User: The target is UPF0102 protein Dace_0903: MTQQRLTLGRWGEQQAADYLRRRLYRIVTCNYRCHYGEIDLIVRRGKTLAFVEVKTRKSRCYGTPQEAVTPRKQQQIIATAQHYLTTQQPSTQTVRFDVIAINVDGDKTQINHIVDAFELH
The starting antibody Fv, numbered sequentially along each chain, is: VH: EVQLVQSGAEVKKPGESLKISCRGSGYSSTLVLLGWVRQMPGKGLEWMGIIFLFDSATRYSPSFQGQVTISADKSINTAYLQWSSLKASDTAMYYCARVVLNIKLAYIRSDYWGQGTLVTVSS VL: DIQMTQSPSSLSASVGDRVTITCRASQSIGNGVNWYQQKPGKTPKLLIYAANKLQSGVPSRFSGSGSGTDFTLTISSLQPEDFATYYCQQGLISSAWSFGQGTKVEIK

Modelled complex:
């Protein structure tokens, strides 16, 4: 019995989580939300805590769109991460913001993990 | 520019309730984190807890969990510290402070402080 | 919890003296130390953050150093307005943000 079709976004988040697990990340939280916004995945490997934005799209043409996260979305992610860190008090030595871009082209799925994708300003 | 103005000094008896306030102004962002610090007479500074002003999310120091209540009214940019039943040992100066987080380095600092509220609890 | 131990608990000095106050963390906190000044009857004031960064408006005679567990606040030439109590604070987000017990700097 195949699972009922997930939304493209939910499916993409599952693909990103699996990708990260294969690279020895532990998933700490999915879809963390507070008043300031939401974060798709919060993951840990060693002393690093990473806040991950997942972008998924389908394409009929070769080539990928801009993988950058808008300044507004970056501000929302940063504010949400600040809320998480101060309220959940995770043990960590470094914090990182990543993007996982997933492009689906027919039967092919390409995953691009952009480590440290944007800086705090 | 940033200012934290606290409510006035209080003289109370043991067993009475009390709610003191800290009103902020001059912020350039809705992301406001305020904290409370106790200083007992002749003693040092003790961190009590923090609140995100806009959504009232709180975090208490373990020593103060269950001893006080921290709350906020975002419509007037005000945080509160509250006791349901005061003790003589609650006699202290209470400061509020703005907490700034360096998220990348995971460090905090308190860059602006209120003037303090002296609470005296005596029979 | 991370304990912050200041040394000395008090000292006497003259105007113009170089003053050094130390702070030791019970475990490594990287650069996560802040220094505050509190004059008698006054509110605390941030002097140094991230171990060695000078807060805006603070005179350059104040400096901070150290990393890991051992930190130092230095006043290169003590002025009359510097007679106060100084507190270190560990600011690591994952801990309770404890203060040291304070160092009182008194006129000799």
């Amino acid at each position: 019995m195949t699972q009922q079709r997930l939304t493209l976004g939910r499916w993409g988040e599952q693909q990103a989580a699996d990708y990260l697990r294969r690279r020895l990340y532990r998933i700490v939280t999915c879809n963390y939300r507070c008043h300031y916004g939401e974060i798709d995945l919060i993951v840990r490997r060693g002393k690093t805590l990473a806040f991950v934005e997942v972008k998924t799209r389908k394409s009929r043409c070769y080539g990928t769109p801009q993988e950058a996260v808008t300044p507004r979305k970056q501000q929302q992610i940063i504010a949400t991460a600040q809320h998480y860190l101060t309220t959940q008090q995770p043990s960590t030595q470094t914090v990182r913001f990543d993007v996982i871009a997933i492009n689906v082209d027919g039967d092919k799925t390409q995953i691009n993990h952009i480590v440290d994708a944007f800086e705090l300003h | 520019e940033v200012q934290l103005v606290q409510s006035g000094a209080e003289v109370k008896k043991p067993g009475e309730s009390l709610k003191i306030s800290c009103r902020g102004s001059g912020y350039s962002s809705t992301l406001v984190l305020l904290g409370w610090v106790r200083q007992m007479p002749g003693k040092g500074l003790e961190w009590m807890g923090i609140i995100f002003l806009f959504d009232s999310a709180t975090r208490y120091s373990p020593s103060f969990q269950g001893q006080v209540t921290i709350s906020a009214d975002k419509s007037i940019n005000t945080a509160y510290l509250q006791w349901s039943s005061l003790k003589a040992s609650d006699t202290a100066m209470y400061y509020c402070a703005r907490v700034v987080l360096n998220i990348k380095l995971a460090y905090i600092r308190s860059d602006y402080w209120g003037q303090g509220t002296l609470v005296t609890v005596s029979s | 919890d991370i304990q912050m131990t200041q040394s000395p608990s008090s000292l006497s000095a003259s105007v113009g003296d170089r003053v050094t106050i130390t702070c030791r963390a019970s475990q490594s906190i990287g650069n996560g130390v802040n220094w505050y000044q509190q004059k008698p009857g006054k509110t605390p004031k941030l002097l140094i953050y991230a171990a060695n960064k000078l807060q805006s408006g603070v005179p350059s005679r104040f400096s901070g150093s150290g990393s890991g567990t051992d930190f130092t606040l230095t006043i290169s030439s003590l002025q009359p307005e510097d007679f106060a109590t100084y507190y270190c604070q560990q600011g690591l987000i994952s801990s309770a943000w404890s203060f040291g017990q304070g160092t009182k700097v008194e006129i000799k």

Model: All structures and changes in binding discussed here are computed, not measured.

User: Where does the heavy L31Y variant stand relative to the start?

Model: Level with it in predicted binding. Tyrosine keeps leucine's contacts with target Y36 and A79 and adds a hydrogen bond to Q75, while heavy F52 loses target T87. The start remains the working design.

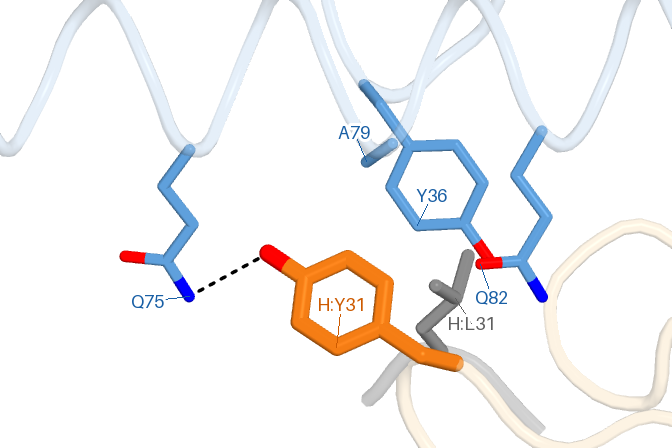
Heavy L31Y, old side chain gray and new orange, with target Y36, Q75 and A79 in blue. In every panel, a dashed line is a polar contact in that particular model; the text follows the consensus of the predictions, so the two can differ.

User: I'm considering heavy R59E. Does it bind better or worse?

Model: Worse; predicted binding drops. Arginine hydrogen-bonds to target Q89 and the T86 backbone, whereas the glutamate variant cannot be placed reliably. A negative charge may be unwelcome beside backbone oxygen. Heavy R59 stays.

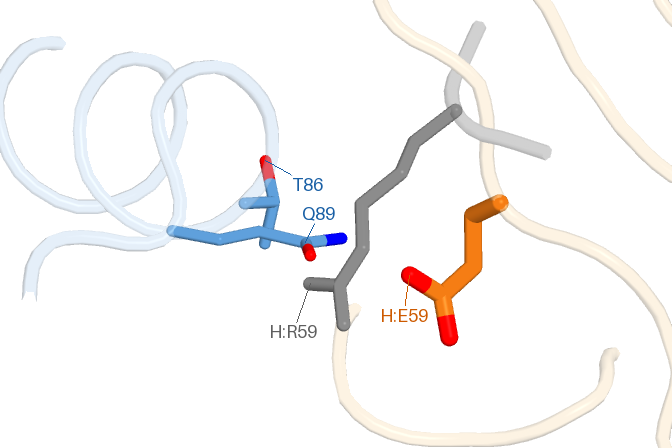
Heavy R59E with target T86 and Q89.

User: Is binding better after heavy L31V/F54A, or not?

Model: Far better, as modelled, and this becomes the working design. Valine still meets target Y36 and A79, and alanine still meets H35 and Y36. Heavy L33 and L101 gain contact with target T86 and L85, respectively. Smaller side chains may let the binder settle against the helix, though neither replacement can be credited alone.

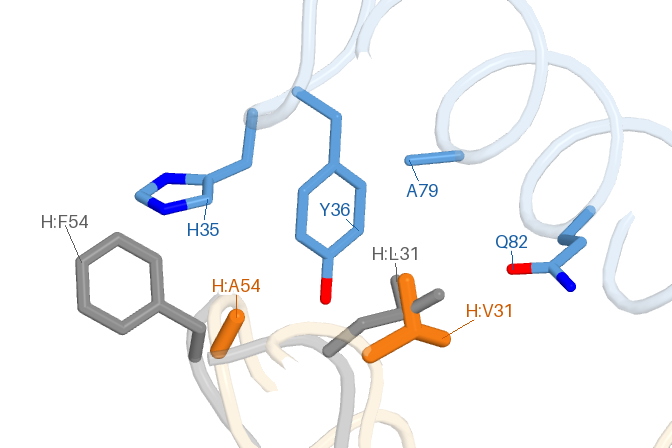
Heavy L31V/F54A with target H35, Y36 and A79.

User: Suppose someone swaps in heavy L33F/L101R. Is that an upgrade?

Model: No, a large predicted downgrade, so both leucines stay. Heavy L33 lies against target T86, and heavy L101 against target Q82 and L85; the variant's placement is uncertain. Extra bulk, added charge or both may disturb the fit along this helix.

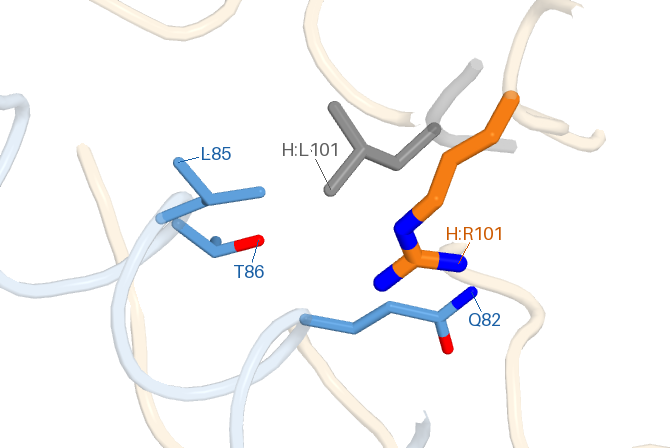
Heavy L101R with target Q82, L85 and T86.

User: Could heavy A106L cost the binder some grip?

Model: No, the predicted grip tightens. Alanine only grazes target T92 and V95, while leucine reaches L85, Q93, T94 and V95, apparently filling a partly hydrophobic space between helix and strand. Heavy K104 also gains target L120, although heavy L101 loses target L85. The working design takes this replacement.

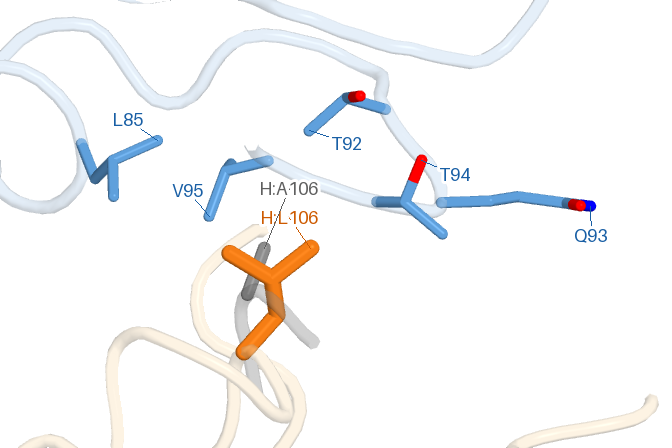
Heavy A106L with target L85 and T92 through V95.

User: In what direction, if any, does heavy R59S/L101R move binding?

Model: Sharply downward, by prediction, so neither is kept. Serine preserves the hydrogen bond to the target T86 backbone, but heavy R101 hardly reaches target Q82, and heavy I103 loses target A81, L85 and F97. Both variants containing L101R fare badly, suggesting without proving that arginine unsettles this hydrophobic loop.

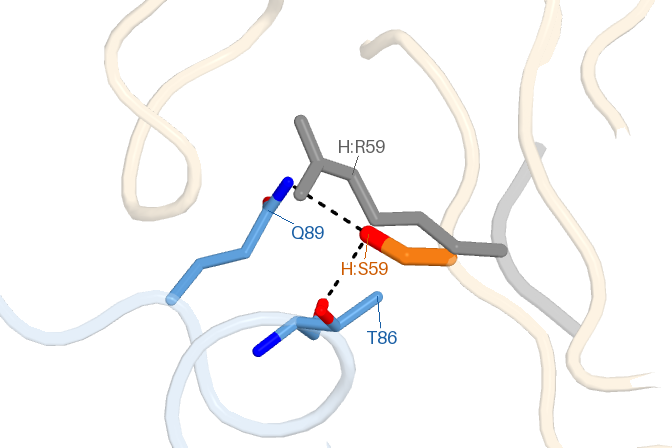
Heavy R59S with target T86 and Q89.

User: Where does heavy V32I/R59A stand against the working design?

Model: Level in the predictions, so it is set aside. Either residue at heavy 32 only brushes target Y36. Alanine gives up the hydrogen bond to target T86, while heavy L101 gains target L85 and T86, and the light I93 backbone bonds to target Q89. Arginine's bond therefore looks dispensable.

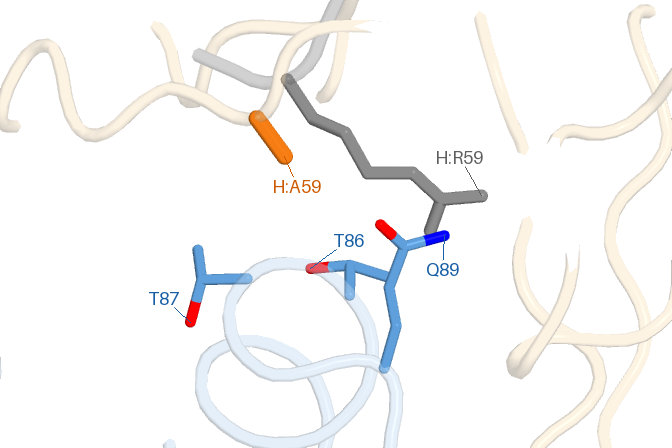
Heavy R59A with target T86, T87 and Q89.

User: If I order heavy L33Y/D55E, should I expect better or worse binding?

Model: Much worse; computed binding drops, with no dependable bound arrangement. Heavy D55 rests against target H35 and hydrogen-bonds to H83, while heavy L33 skims target T86. The longer glutamate could misalign that bond, or tyrosine could crowd the helix. Neither is kept.

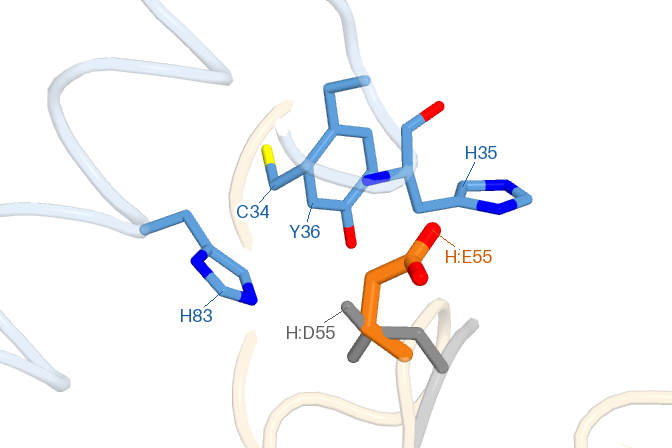
Heavy D55E, overlaid on the earlier design's pose, with target H35, Y36 and H83.

User: Is binding better after heavy L33S/F52Y?

Model: No, it is predicted to be far worse, and the pair is dropped. Serine loses leucine's slight contact with target T86. Tyrosine retains target Y36, H83, T86 and T87, adding hydrogen bonds to T86 and the Q82 backbone. These contacts don't explain the loss, though burying polar groups can cost more than their bonds repay.

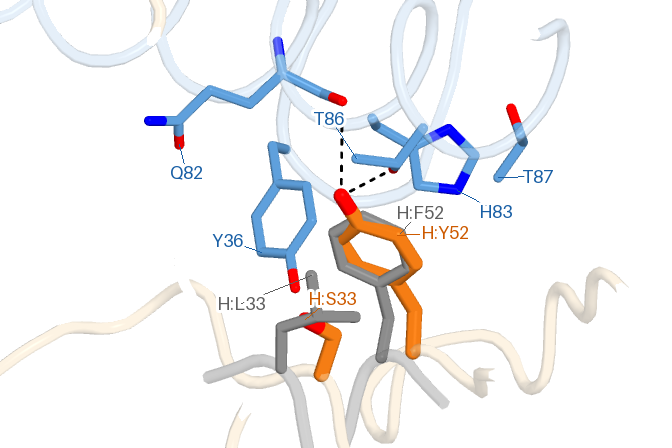
Heavy L33S/F52Y with target Y36, Q82, H83 and T86.

User: Would swapping in heavy V31I/L101F be an upgrade?

Model: No, more of a wash as modelled. Isoleucine meets target Y36 and A79 just as valine does. Phenylalanine keeps target Q82 and picks up L85, but heavy L106 loses that same residue, perhaps an even trade. The working design stands.

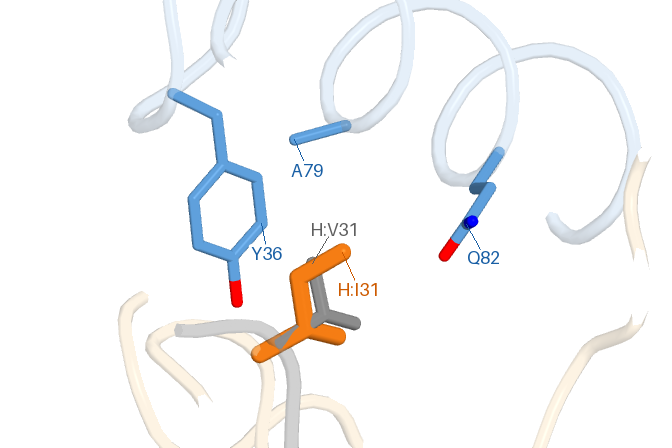
Heavy V31I with target Y36 and A79.

User: Could heavy L106S cost some grip?

Model: Yes, the computed grip loosens. Serine holds none of leucine's contacts with target L85 and Q93 through V95. Heavy I103 also loses target A81, Q82 and L85, although heavy L105 takes up Q82 and L85. A small polar side chain seems unable to anchor this loop, so leucine stays.

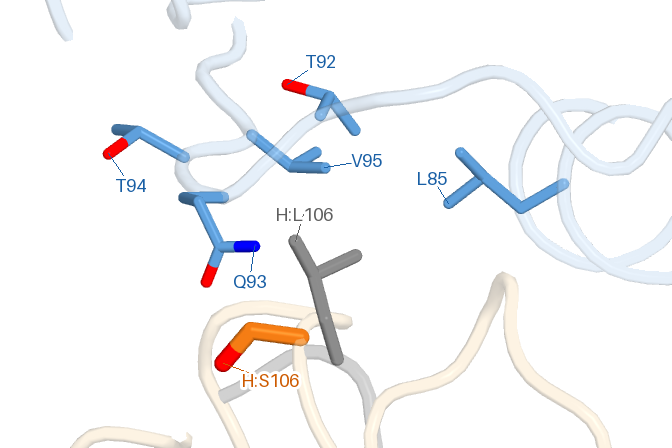
Heavy L106S with target L85 and T92 through V95.

User: Which way, if any, does heavy I50V/light L92Y move binding?

Model: Upward in the predictions, and both enter the working design. Light L92 has no lasting target contact, whereas tyrosine hydrogen-bonds to the target T92 backbone. Light S94 gains a bond to the target P90 backbone, and heavy R59 settles against target T86. Heavy 50 only grazes target T86 either way, and the replacements' shares cannot be separated.

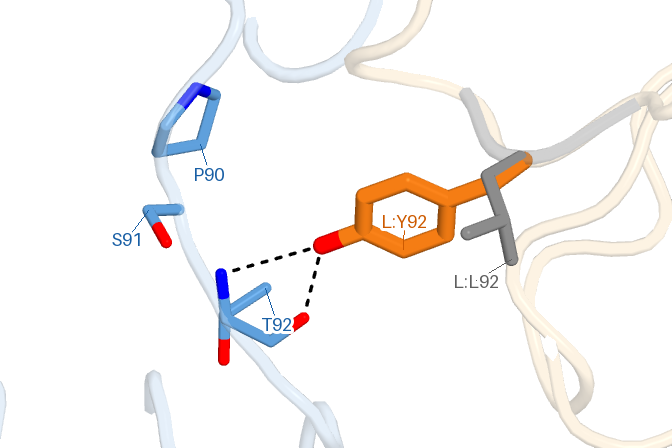
Light L92Y with target P90, S91 and T92.

User: Where does light I93V stand relative to that design?

Model: Level, as computed. The shorter valine keeps target L85 but loses T86, as heavy R59 also loses T86. A new hydrogen bond from the light S95 backbone to target Q89 may compensate. Isoleucine is retained.

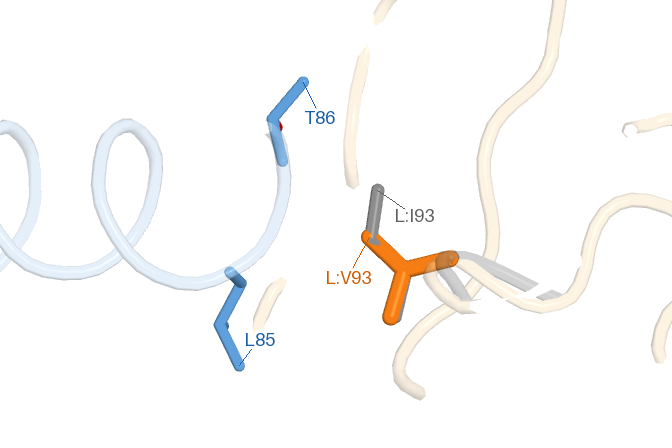
Light I93V with target L85 and T86.

User: I'm weighing heavy T30I/light G30Y. Better or worse?

Model: Neither; predicted binding is about the same. Heavy 30 remains on the fringe near target Y36, with isoleucine also brushing A79. Tyrosine reaches target Q93, which glycine does not, but the pair brings no net benefit and is left out.

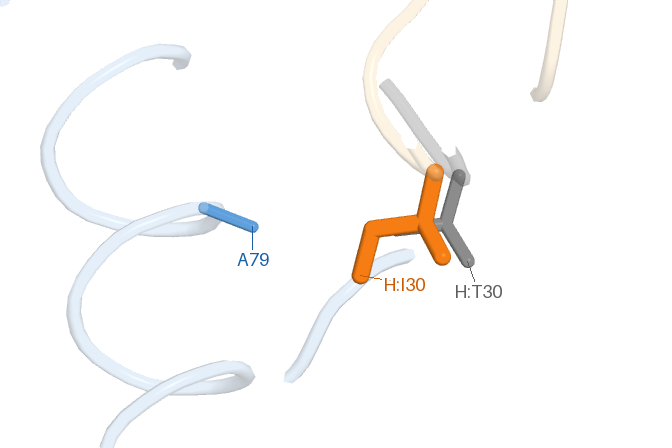
Heavy T30I with target A79.

User: Is binding better after heavy L106A, or not?

Model: No, it is modelled as worse. Alanine trades leucine's broad contact for a faint touch on target T92 and V95. Even a salt bridge from heavy K104 to target D116 does not make up the difference. This reversal supports the value of filling that space, and leucine stays.

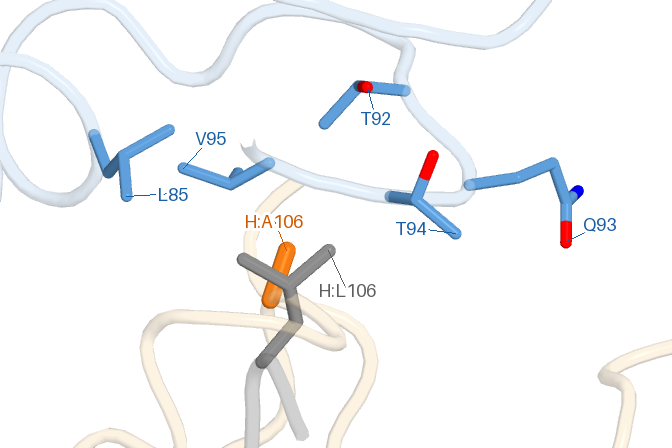
Heavy L106A with target L85 and T92 through V95.

User: Suppose heavy Y107T/light G30Y goes in. Is that an upgrade?

Model: No, a predicted wash, so it is not adopted. Neither residue at heavy 107 engages the target steadily. Light Y30 reaches target Q93 and the light backbone gains bonds to target Q89, while target T86 exchanges heavy L33, heavy R59 and light I93 for light W97.

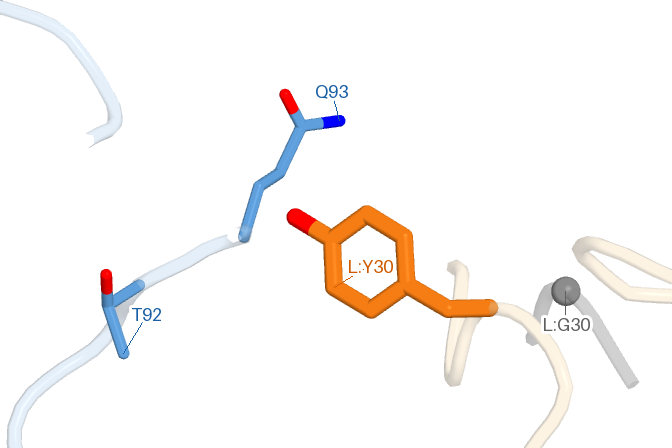
Light G30Y with target T92 and Q93.

User: Could heavy V50I/light G30Y cost some grip?

Model: Yes, the predicted grip loosens, and the working design stands. Isoleucine, like valine, only skims target T86, light Y30 finds no stable partner, and heavy R59 loses target T86. The contacts explain little. Since light G30Y is tolerated in other pairs, heavy V50I is the likelier cause, though it is not isolated.

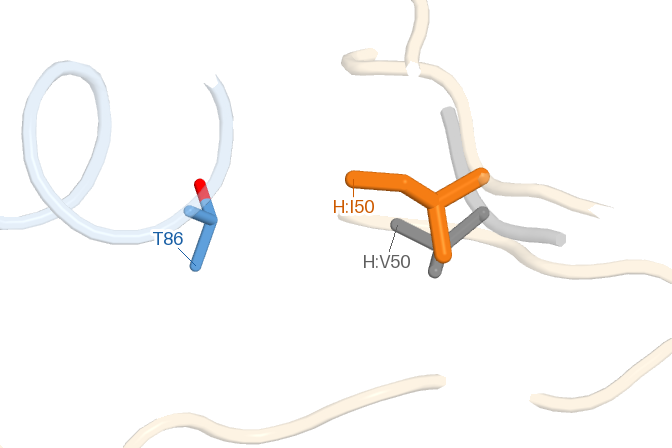
Heavy V50I with target T86.

User: Which design comes out best overall?

Model: The one carrying heavy L31V/I50V/F54A/A106L and light L92Y, with a confidently modelled interface and far better predicted binding than the start: VH: EVQLVQSGAEVKKPGESLKISCRGSGYSSTVVLLGWVRQMPGKGLEWMGVIFLADSATRYSPSFQGQVTISADKSINTAYLQWSSLKASDTAMYYCARVVLNIKLLYIRSDYWGQGTLVTVSS VL: DIQMTQSPSSLSASVGDRVTITCRASQSIGNGVNWYQQKPGKTPKLLIYAANKLQSGVPSRFSGSGSGTDFTLTISSLQPEDFATYYCQQGYISSAWSFGQGTKVEIK

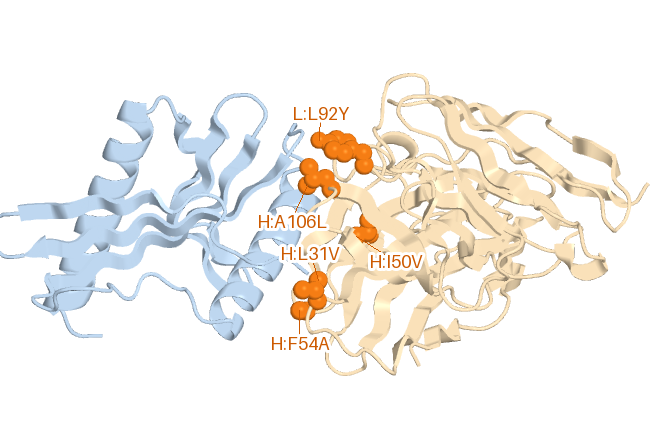
The final complex, target pale blue and binder pale orange, with side chains that differ from the start as orange spheres.

User: What does this target want from a binder?

Model: The predictions favor hydrophobic coverage of the target helix from I78 to T87, supplied by heavy L33, F52, L101 and I103 and light I93. The clearest single preference is leucine at heavy 106, spanning target L85 and T92 through V95.

Near target H35 and Y36, they favor compact heavy V31 and A54 together, alongside heavy D55 bonding to target H83. They also favor heavy V50 paired with light Y92, with light Y92 and S94 hydrogen-bonding to the backbone of the target's P90 to T92 loop.

They disfavor alanine or serine at heavy 106 and glutamate at heavy 59. Arginine at heavy 101, aromatics or serine at heavy 33, and heavy F52Y and D55E also look risky, though these appear only in paired replacements. An added hydrogen bond or peripheral contact does not by itself promise better predicted binding.